Q: The target is a thioesterase domain-containing protein from Bacteroidota: MNIEELNNFCKDTLIGHLDIEFLEYGPDFVLARMPVDSKKIQPMGILHGGASLALAETVASVGSYFLVDPEKYAVMGMQVSGNHINPVTGGTVYARAELLHKGTMTHIWDVRIETEDKKPAALIRVTMAVVEKEKLRNK

The starting antibody Fv, numbered sequentially along each chain, is: VH: EVQLQQSGPELVKPGASVKMSCKASGYSSALFEIHWVKQKPGQGLEWIGYILLENGKIKYNEKFKGKATLTSDKSSSTAYMELSSLASEDSAVYYCAREYHFDIFGYWGQGTLVTVSA VL: NIMMTQSPSSLAVSAGEKVTMSCKSSQSLYHEDFGYNKLAWYQQKPGQSPKLLIYWASKRESGVPDRFTGSGSGTDFTLTISSVQAEDLAVYYCHQDYDGNTFGGGTKLEIK

Here is the predicted structure of the unmutated complex.
Amino acid sequence: MNIEELNNFCKDTLIGHLDIEFLEYGPDFVLARMPVDSKKIQPMGILHGGASLALAETVASVGSYFLVDPEKYAVMGMQVSGNHINPVTGGTVYARAELLHKGTMTHIWDVRIETEDKKPAALIRVTMAVVEKEKLRNK
Amino acid sequence: EVQLQQSGPELVKPGASVKMSCKASGYSSALFEIHWVKQKPGQGLEWIGYILLENGKIKYNEKFKGKATLTSDKSSSTAYMELSSLASEDSAVYYCAREYHFDIFGYWGQGTLVTVSA
Amino acid sequence: NIMMTQSPSSLAVSAGEKVTMSCKSSQSLYHEDFGYNKLAWYQQKPGQSPKLLIYWASKRESGVPDRFTGSGSGTDFTLTISSVQAEDLAVYYCHQDYDGNTFGGGTKLEIK
């Protein structure tokens, strides 16, 4: 699946609703961007912390999806924990997920979010669960 | 899948100009800065400047203002560098490098050798 | 302008030995707002382009063997190769991007 196909696959989901665009990925990283517009602003006029967490979980989820056989395994967010560093009032943010640990049942991703001016916006850790699809049906 | 392909070697006379190219592959390469780096034979690396393909934004190392001119063609994902008034000290390998948005030079071209010879 | 000084300029070791090389900046590269040091290490093998090894002082780039370790903060940084292999023959450059871009002079590693 190339980047254009991935973006098209995600367009009619929460990912597309937030205008998240995947840019690059490799065996242990995923890079995406998200415009900071009115759909992502909290009432005080800055990027909603939850939108940053959604972006982080998104890039980690895609990264884990590509690490497993999707016919046999599902990947699901287990924990998303983040520190918001600087407020963001507009423009576009870029998220890079980097694989820290690939376990049999869990993947751990480190996600850094920066503005287009390369200022840190958030530092986020994502744990993804790897679950057999057959076990989801039986439990 | 990101690759930077640079133009071939150049043999030029003192006082002439040379223009070299760096073609960046990859879905989003226009969104990232293309940096240029000089390396004289047997010597270290020296930053020249960058251009952003998306909008043509340029920044130069002050040392290279007037010597190097950066341009781009967004439709072909190609950055260009022109060196003017060539002298022997301009004989070097010139690299292009693409950053990630996070100020990391993650991708490098193969280099363009420029030889200034009388 | 930030100056970068690497030492030693060259060294030779036997395969399997531990190697440590130093990079010092003329001012702190630690950015409190970012929470990391704006320093990278590159490897340049003979006849090849530079290759990113370490960024933010200590983060290994994808595909870089774990025998390569970056450490240090502020003005003093170290690249360590825990067990040198023959393919590690290269010149190693540090690079700051805190203000502009500056490379160190390089440390040439030779294998006896």

A: All structures and binding effects here come from computation, not measurement.

Q: Is VH F102->R an improvement or a regression over the starting design?

A: A large predicted improvement, and it is kept. The phenylalanine in CDR-H3 rests against the target's Y94, R96, R112 and E114. Arginine still touches Y94, but forms a salt bridge with E114 and hydrogen bonds to the backbone of T115 and E116. A long, positive side chain seems to satisfy polar groups that a ring can only cover.

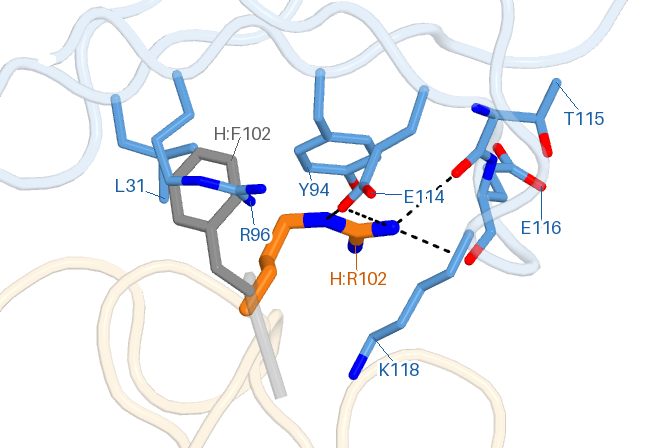
VH F102->R, with the old side chain gray, the new one orange, and target residues including Y94, E114, T115 and E116 blue. Throughout, dashed lines are the polar contacts of just the one model drawn; some don't hold up in repeat predictions, and the text doesn't count them.

Q: Is binding gained or reduced when VH L31->Y/R102->P is added?

A: Sharply reduced, by prediction. The CDR-H1 tyrosine adds contact with target E21, but proline gives up the arginine's salt bridge and hydrogen bonds. Neighbouring VH H101 also loses its backbone bonds to target E24 and R96, suggesting that proline distorts the loop.

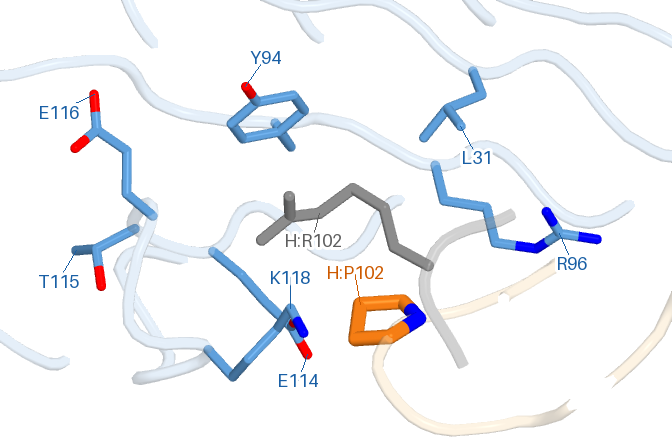
VH R102->P beside target Y94, E114 and K118.

Q: Can VH E33->R/H101->N/R102->G with VL H31->F out-bind the best design so far?

A: No, it is predicted to fall far short. Glycine only grazes target E114 and K118, while VH R33 replaces a salt bridge to K118 with a like charge. Both plausibly hurt, though this step cannot separate the four edits.

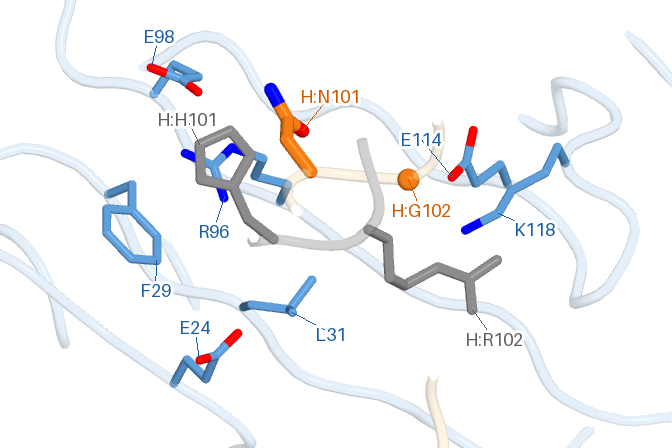
VH H101->N/R102->G with target F29, R96, E114 and K118.

Q: What would you expect from VH L31->Y with VL G35->E?

A: Expect stronger binding, probably, and both edits carry forward. The tyrosine lies against target L23 and R33, as leucine does. In CDR-L1, glutamate reaches target L123, where glycine has no stable contact. Added packing may explain the gain, but neither edit is tested alone.

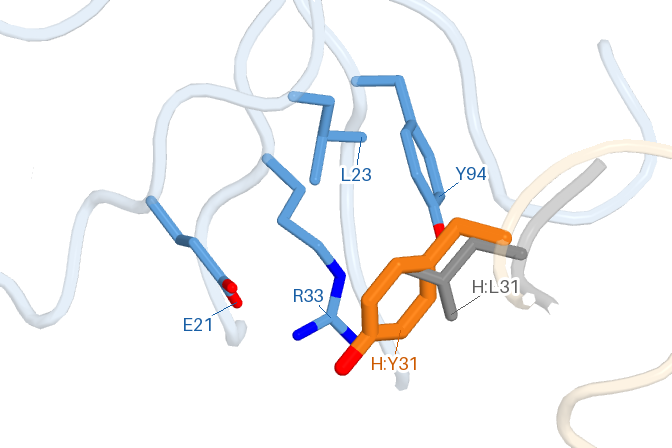
VH L31->Y near target E21, L23 and R33.

Q: Does VH H101->N/R102->G improve, impair or maintain binding?

A: It greatly impairs predicted binding. Asparagine stays against target R96 but lacks the histidine's hydrogen bonds, and glycine cannot replace the arginine's network around target E114. That missing side chain is the likeliest cause.

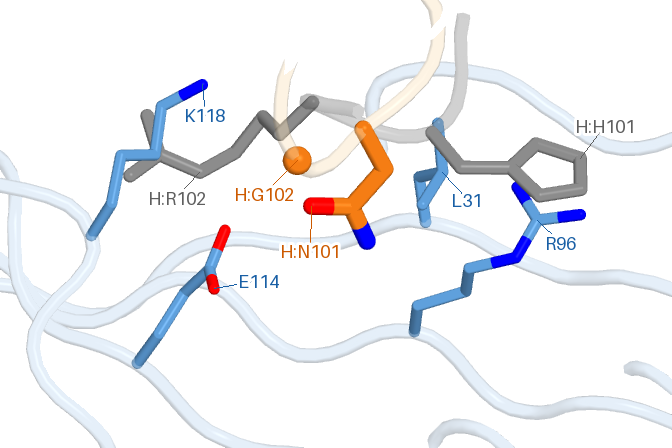
VH H101->N/R102->G beside target L31, R96, E114 and K118.

Q: Is VH Y107->R with VL D33->W/F34->Y/Y55->K an improvement or a regression?

A: A large regression in the prediction. The tryptophan spreads from target I85 and P120 onto R112, A122 and L123, but the pose shifts. The hydrogen bond from VH Y107 to target E24 disappears, CDR-H1 loses contacts, and VH R102 ends up near the positive target R96. Local gains apparently cannot repay those losses.

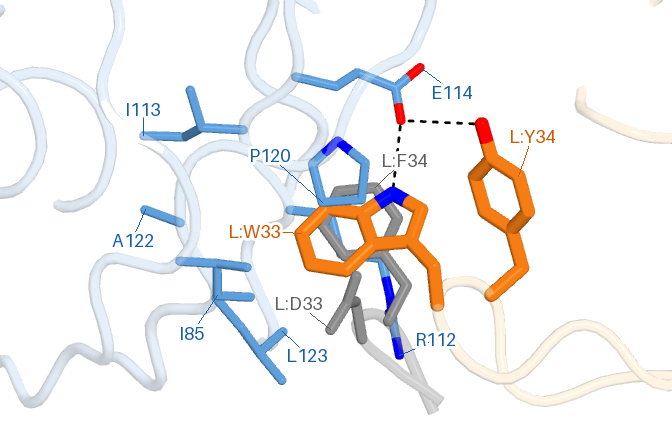
VL D33->W/F34->Y with target I85, R112, E114 and P120.

Q: Is binding gained or reduced with VH S28->G/Y100->R/H101->N/D103->T?

A: Gained, as modelled, making this the best design so far. Like the tyrosine, VH R100 touches target F29, but it adds salt bridges to D28 and E98. VH N101 keeps a hydrogen bond to E98, and VH T103 remains marginal. Glycine drops the serine's bond to the target L23 backbone, while adjacent VH Y27 gains bonds to target N7 and E21. The new charge pairing plausibly helps, though the edits share the credit.

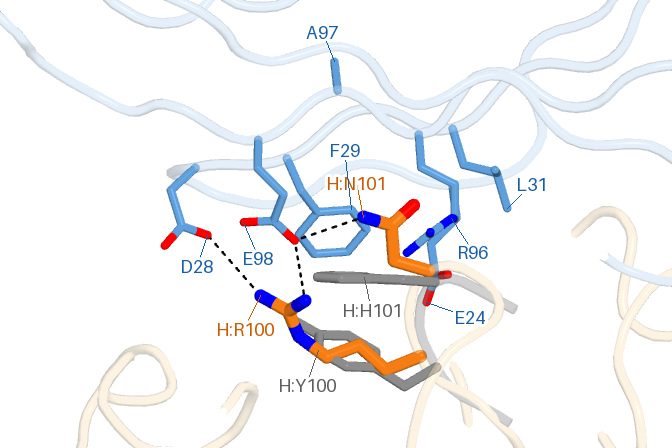
VH Y100->R/H101->N near target D28, F29, R96 and E98.

Q: Can VH R100->Y/R102->H out-bind that design?

A: No, its predicted binding falls short. Tyrosine forfeits the salt bridges to target D28 and E98. Histidine preserves packing with target L31 and Y94 but loses the bridge to E114. Both edits remove positive charge near acidic groups, which probably explains the decline.

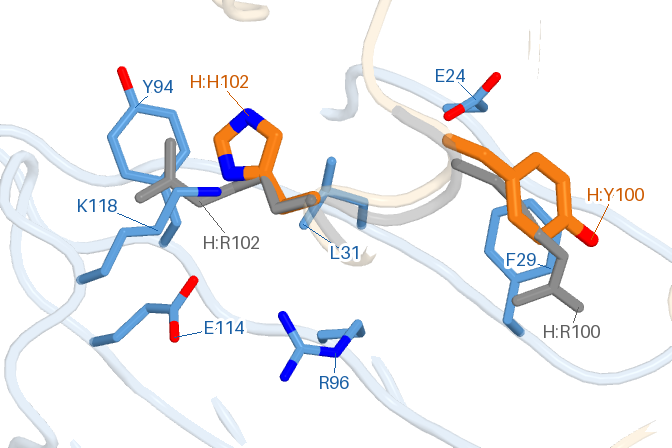
VH R100->Y/R102->H with target F29, L31, Y94 and E114.

Q: What would you expect from VH Y27->F/Y31->S/R102->K with VL D33->V?

A: Expect much weaker binding. No reliable structure emerges for this complex, so new contacts cannot explain it. The edits remove the hydroxyl of VH Y27, a residue that bonds to target N7 and E21, and the VH Y31 ring beside target L23, but the cause is uncertain.

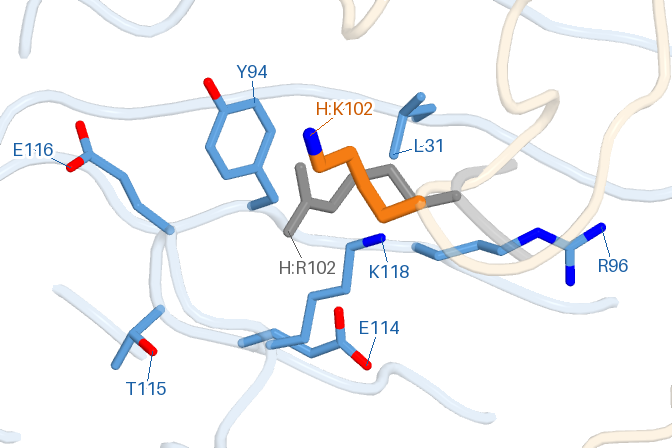
VH R102->K with target Y94, E114 and K118.

Q: Estimate whether VH R100->N improves, impairs or maintains binding.

A: It likely impairs it, according to the prediction. The short, neutral asparagine loses the bridges to target D28 and E98 and the contact with F29, and VH N101 loses its hydrogen bonds too. This single edit shows that arginine contributes here, presumably through reach and charge.

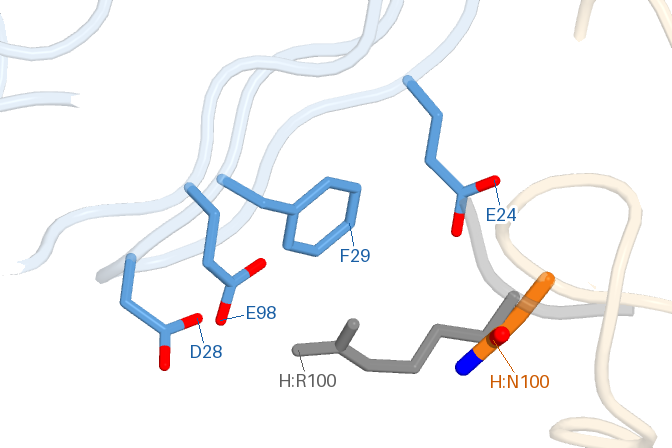
VH R100->N beside target E24, D28, F29 and E98.

Q: Is VH R102->K with VL Y55->S an improvement or a regression?

A: Neither; it is predicted to perform on par, and is not kept. Lysine retains packing with target L31 and Y94 and the backbone bond to K118, but not the E114 bridge. The framework serine loses touch with target E98, and VH R100 loses its bridges. The contacts do not explain why this costs so little, although lysine does preserve length and charge.

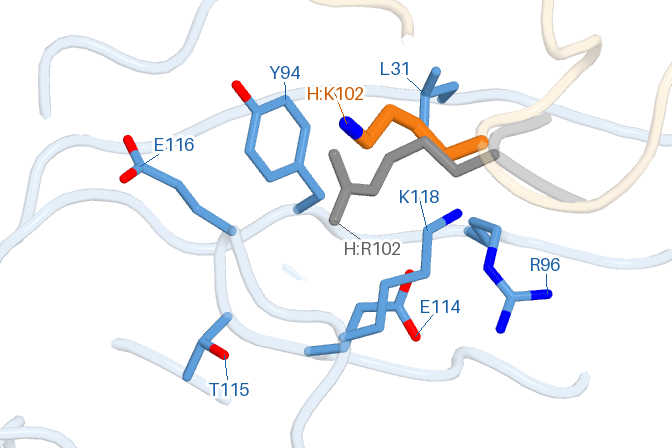
VH R102->K near target L31, Y94, E114 and K118.

Q: Is binding gained or reduced with VH Y27->H and VL Y55->R?

A: Neither; computed binding is about unchanged, so the best design so far stands. Histidine holds on to target I3 and E21 but covers less surface than tyrosine. VL R55 bridges to target D28 and E98 while VH R100 lets go of them, so one arginine may simply substitute for the other.

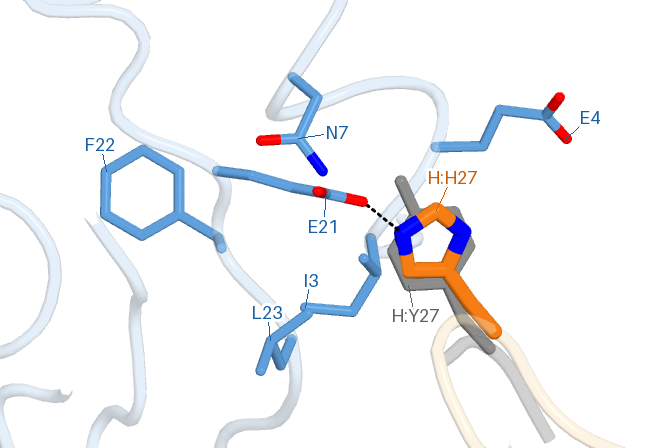
VH Y27->H beside target I3, N7, E21 and L23.

Q: Can VH R102->V with VL D33->L out-bind the best design so far?

A: No, it is modelled to fall far short. Leucine touches target I85 and P120 just as aspartate does. Valine, however, contacts only target R96, abandoning the network around E114, and VH E33 loses its bridge to target K118. The short, nonpolar valine is the likelier culprit.

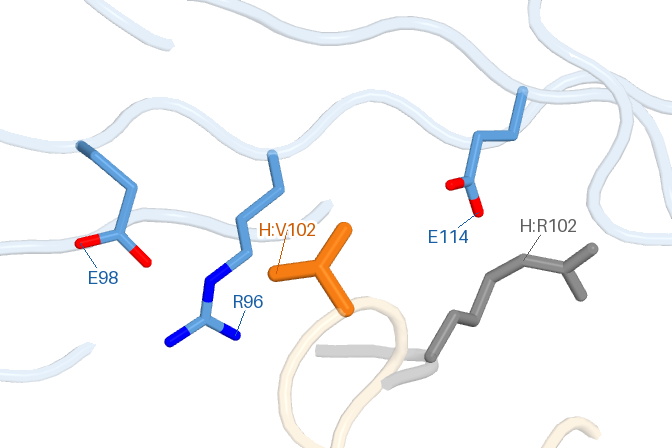
VH R102->V with target R96, E98 and E114.

Q: What would you expect from VL D33->H alone?

A: Expect roughly unchanged binding, and the edit is not kept. Either side chain sits against target I85 and P120, suggesting that this contact needs no negative charge.

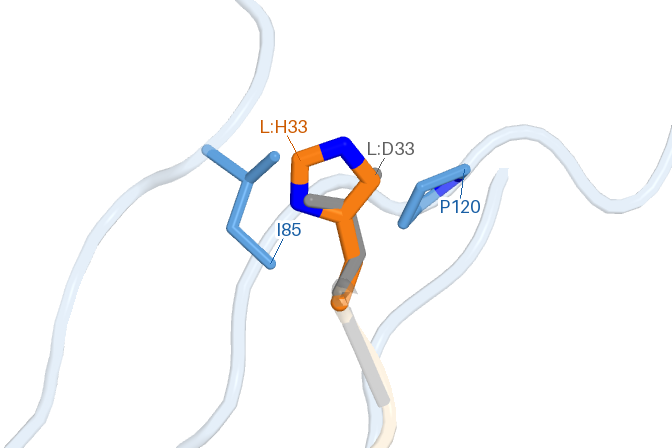
VL D33->H beside target I85 and P120.

Q: Does VL E61->A improve, impair or maintain binding?

A: It is predicted to maintain it, and is not adopted. Neither residue at this CDR-L2 position makes lasting contact with the target.

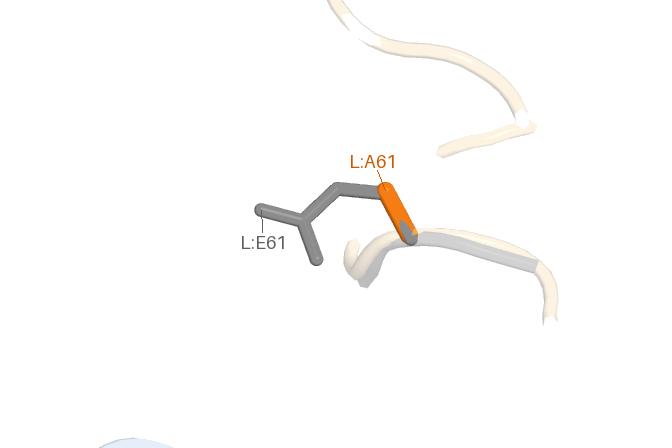
VL E61->A, with no target residue near enough to draw.

Q: Is VH K57->Y/E99->D/N101->E/Y107->L an improvement or a regression?

A: A large predicted regression, with no trustworthy pose to interpret. Before editing, VH K57 and E99 form salt bridges with target D117 and K118 respectively, and VH Y107 bonds to target E24. Disturbing those, or placing glutamate near target E24 and E98, could each hurt.

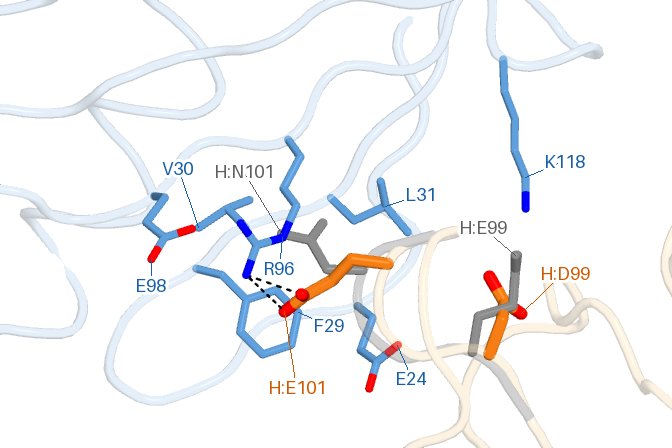
VH E99->D/N101->E with target E24, R96, E98 and K118.

Q: Which design is best overall?

A: The one carrying VH S28->G/L31->Y/Y100->R/H101->N/F102->R/D103->T and VL G35->E. It has a confidently modelled interface and is predicted to bind far better than the start: VH: EVQLQQSGPELVKPGASVKMSCKASGYGSAYFEIHWVKQKPGQGLEWIGYILLENGKIKYNEKFKGKATLTSDKSSSTAYMELSSLASEDSAVYYCARERNRTIFGYWGQGTLVTVSA VL: NIMMTQSPSSLAVSAGEKVTMSCKSSQSLYHEDFEYNKLAWYQQKPGQSPKLLIYWASKRESGVPDRFTGSGSGTDFTLTISSVQAEDLAVYYCHQDYDGNTFGGGTKLEIK

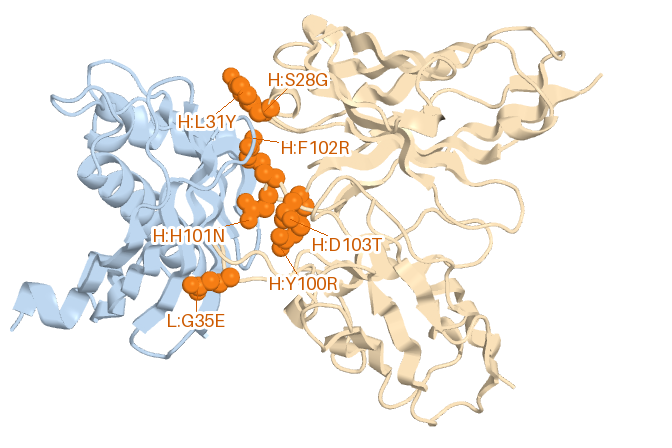
The final complex, with the target pale blue, the binder pale orange and side chains that differ from the start as orange spheres.

Q: What does this target want from a binder?

A: The predictions favor long, positive side chains in CDR-H3: VH R102 beside target Y94 and E114, and VH R100 facing target D28 and E98. Lysine at VH 102 is tolerated in one combination, while every variant with proline, glycine, valine or histidine there fares worse, always alongside other edits.

Around that core, the favored design pairs VH E33 and E99 with target K118, VH K57 with target D117, and VH R98 and Y107 with target E24. Aromatic VH Y27, Y31 and F32 surround target L23, and VL F34 covers target R112 and P120. VL 33 and 61 appear more permissive. The predictions argue against shortening or neutralizing VH R100 and R102, disrupting the surrounding charge pairs, or gaining local contacts at the cost of the overall pose.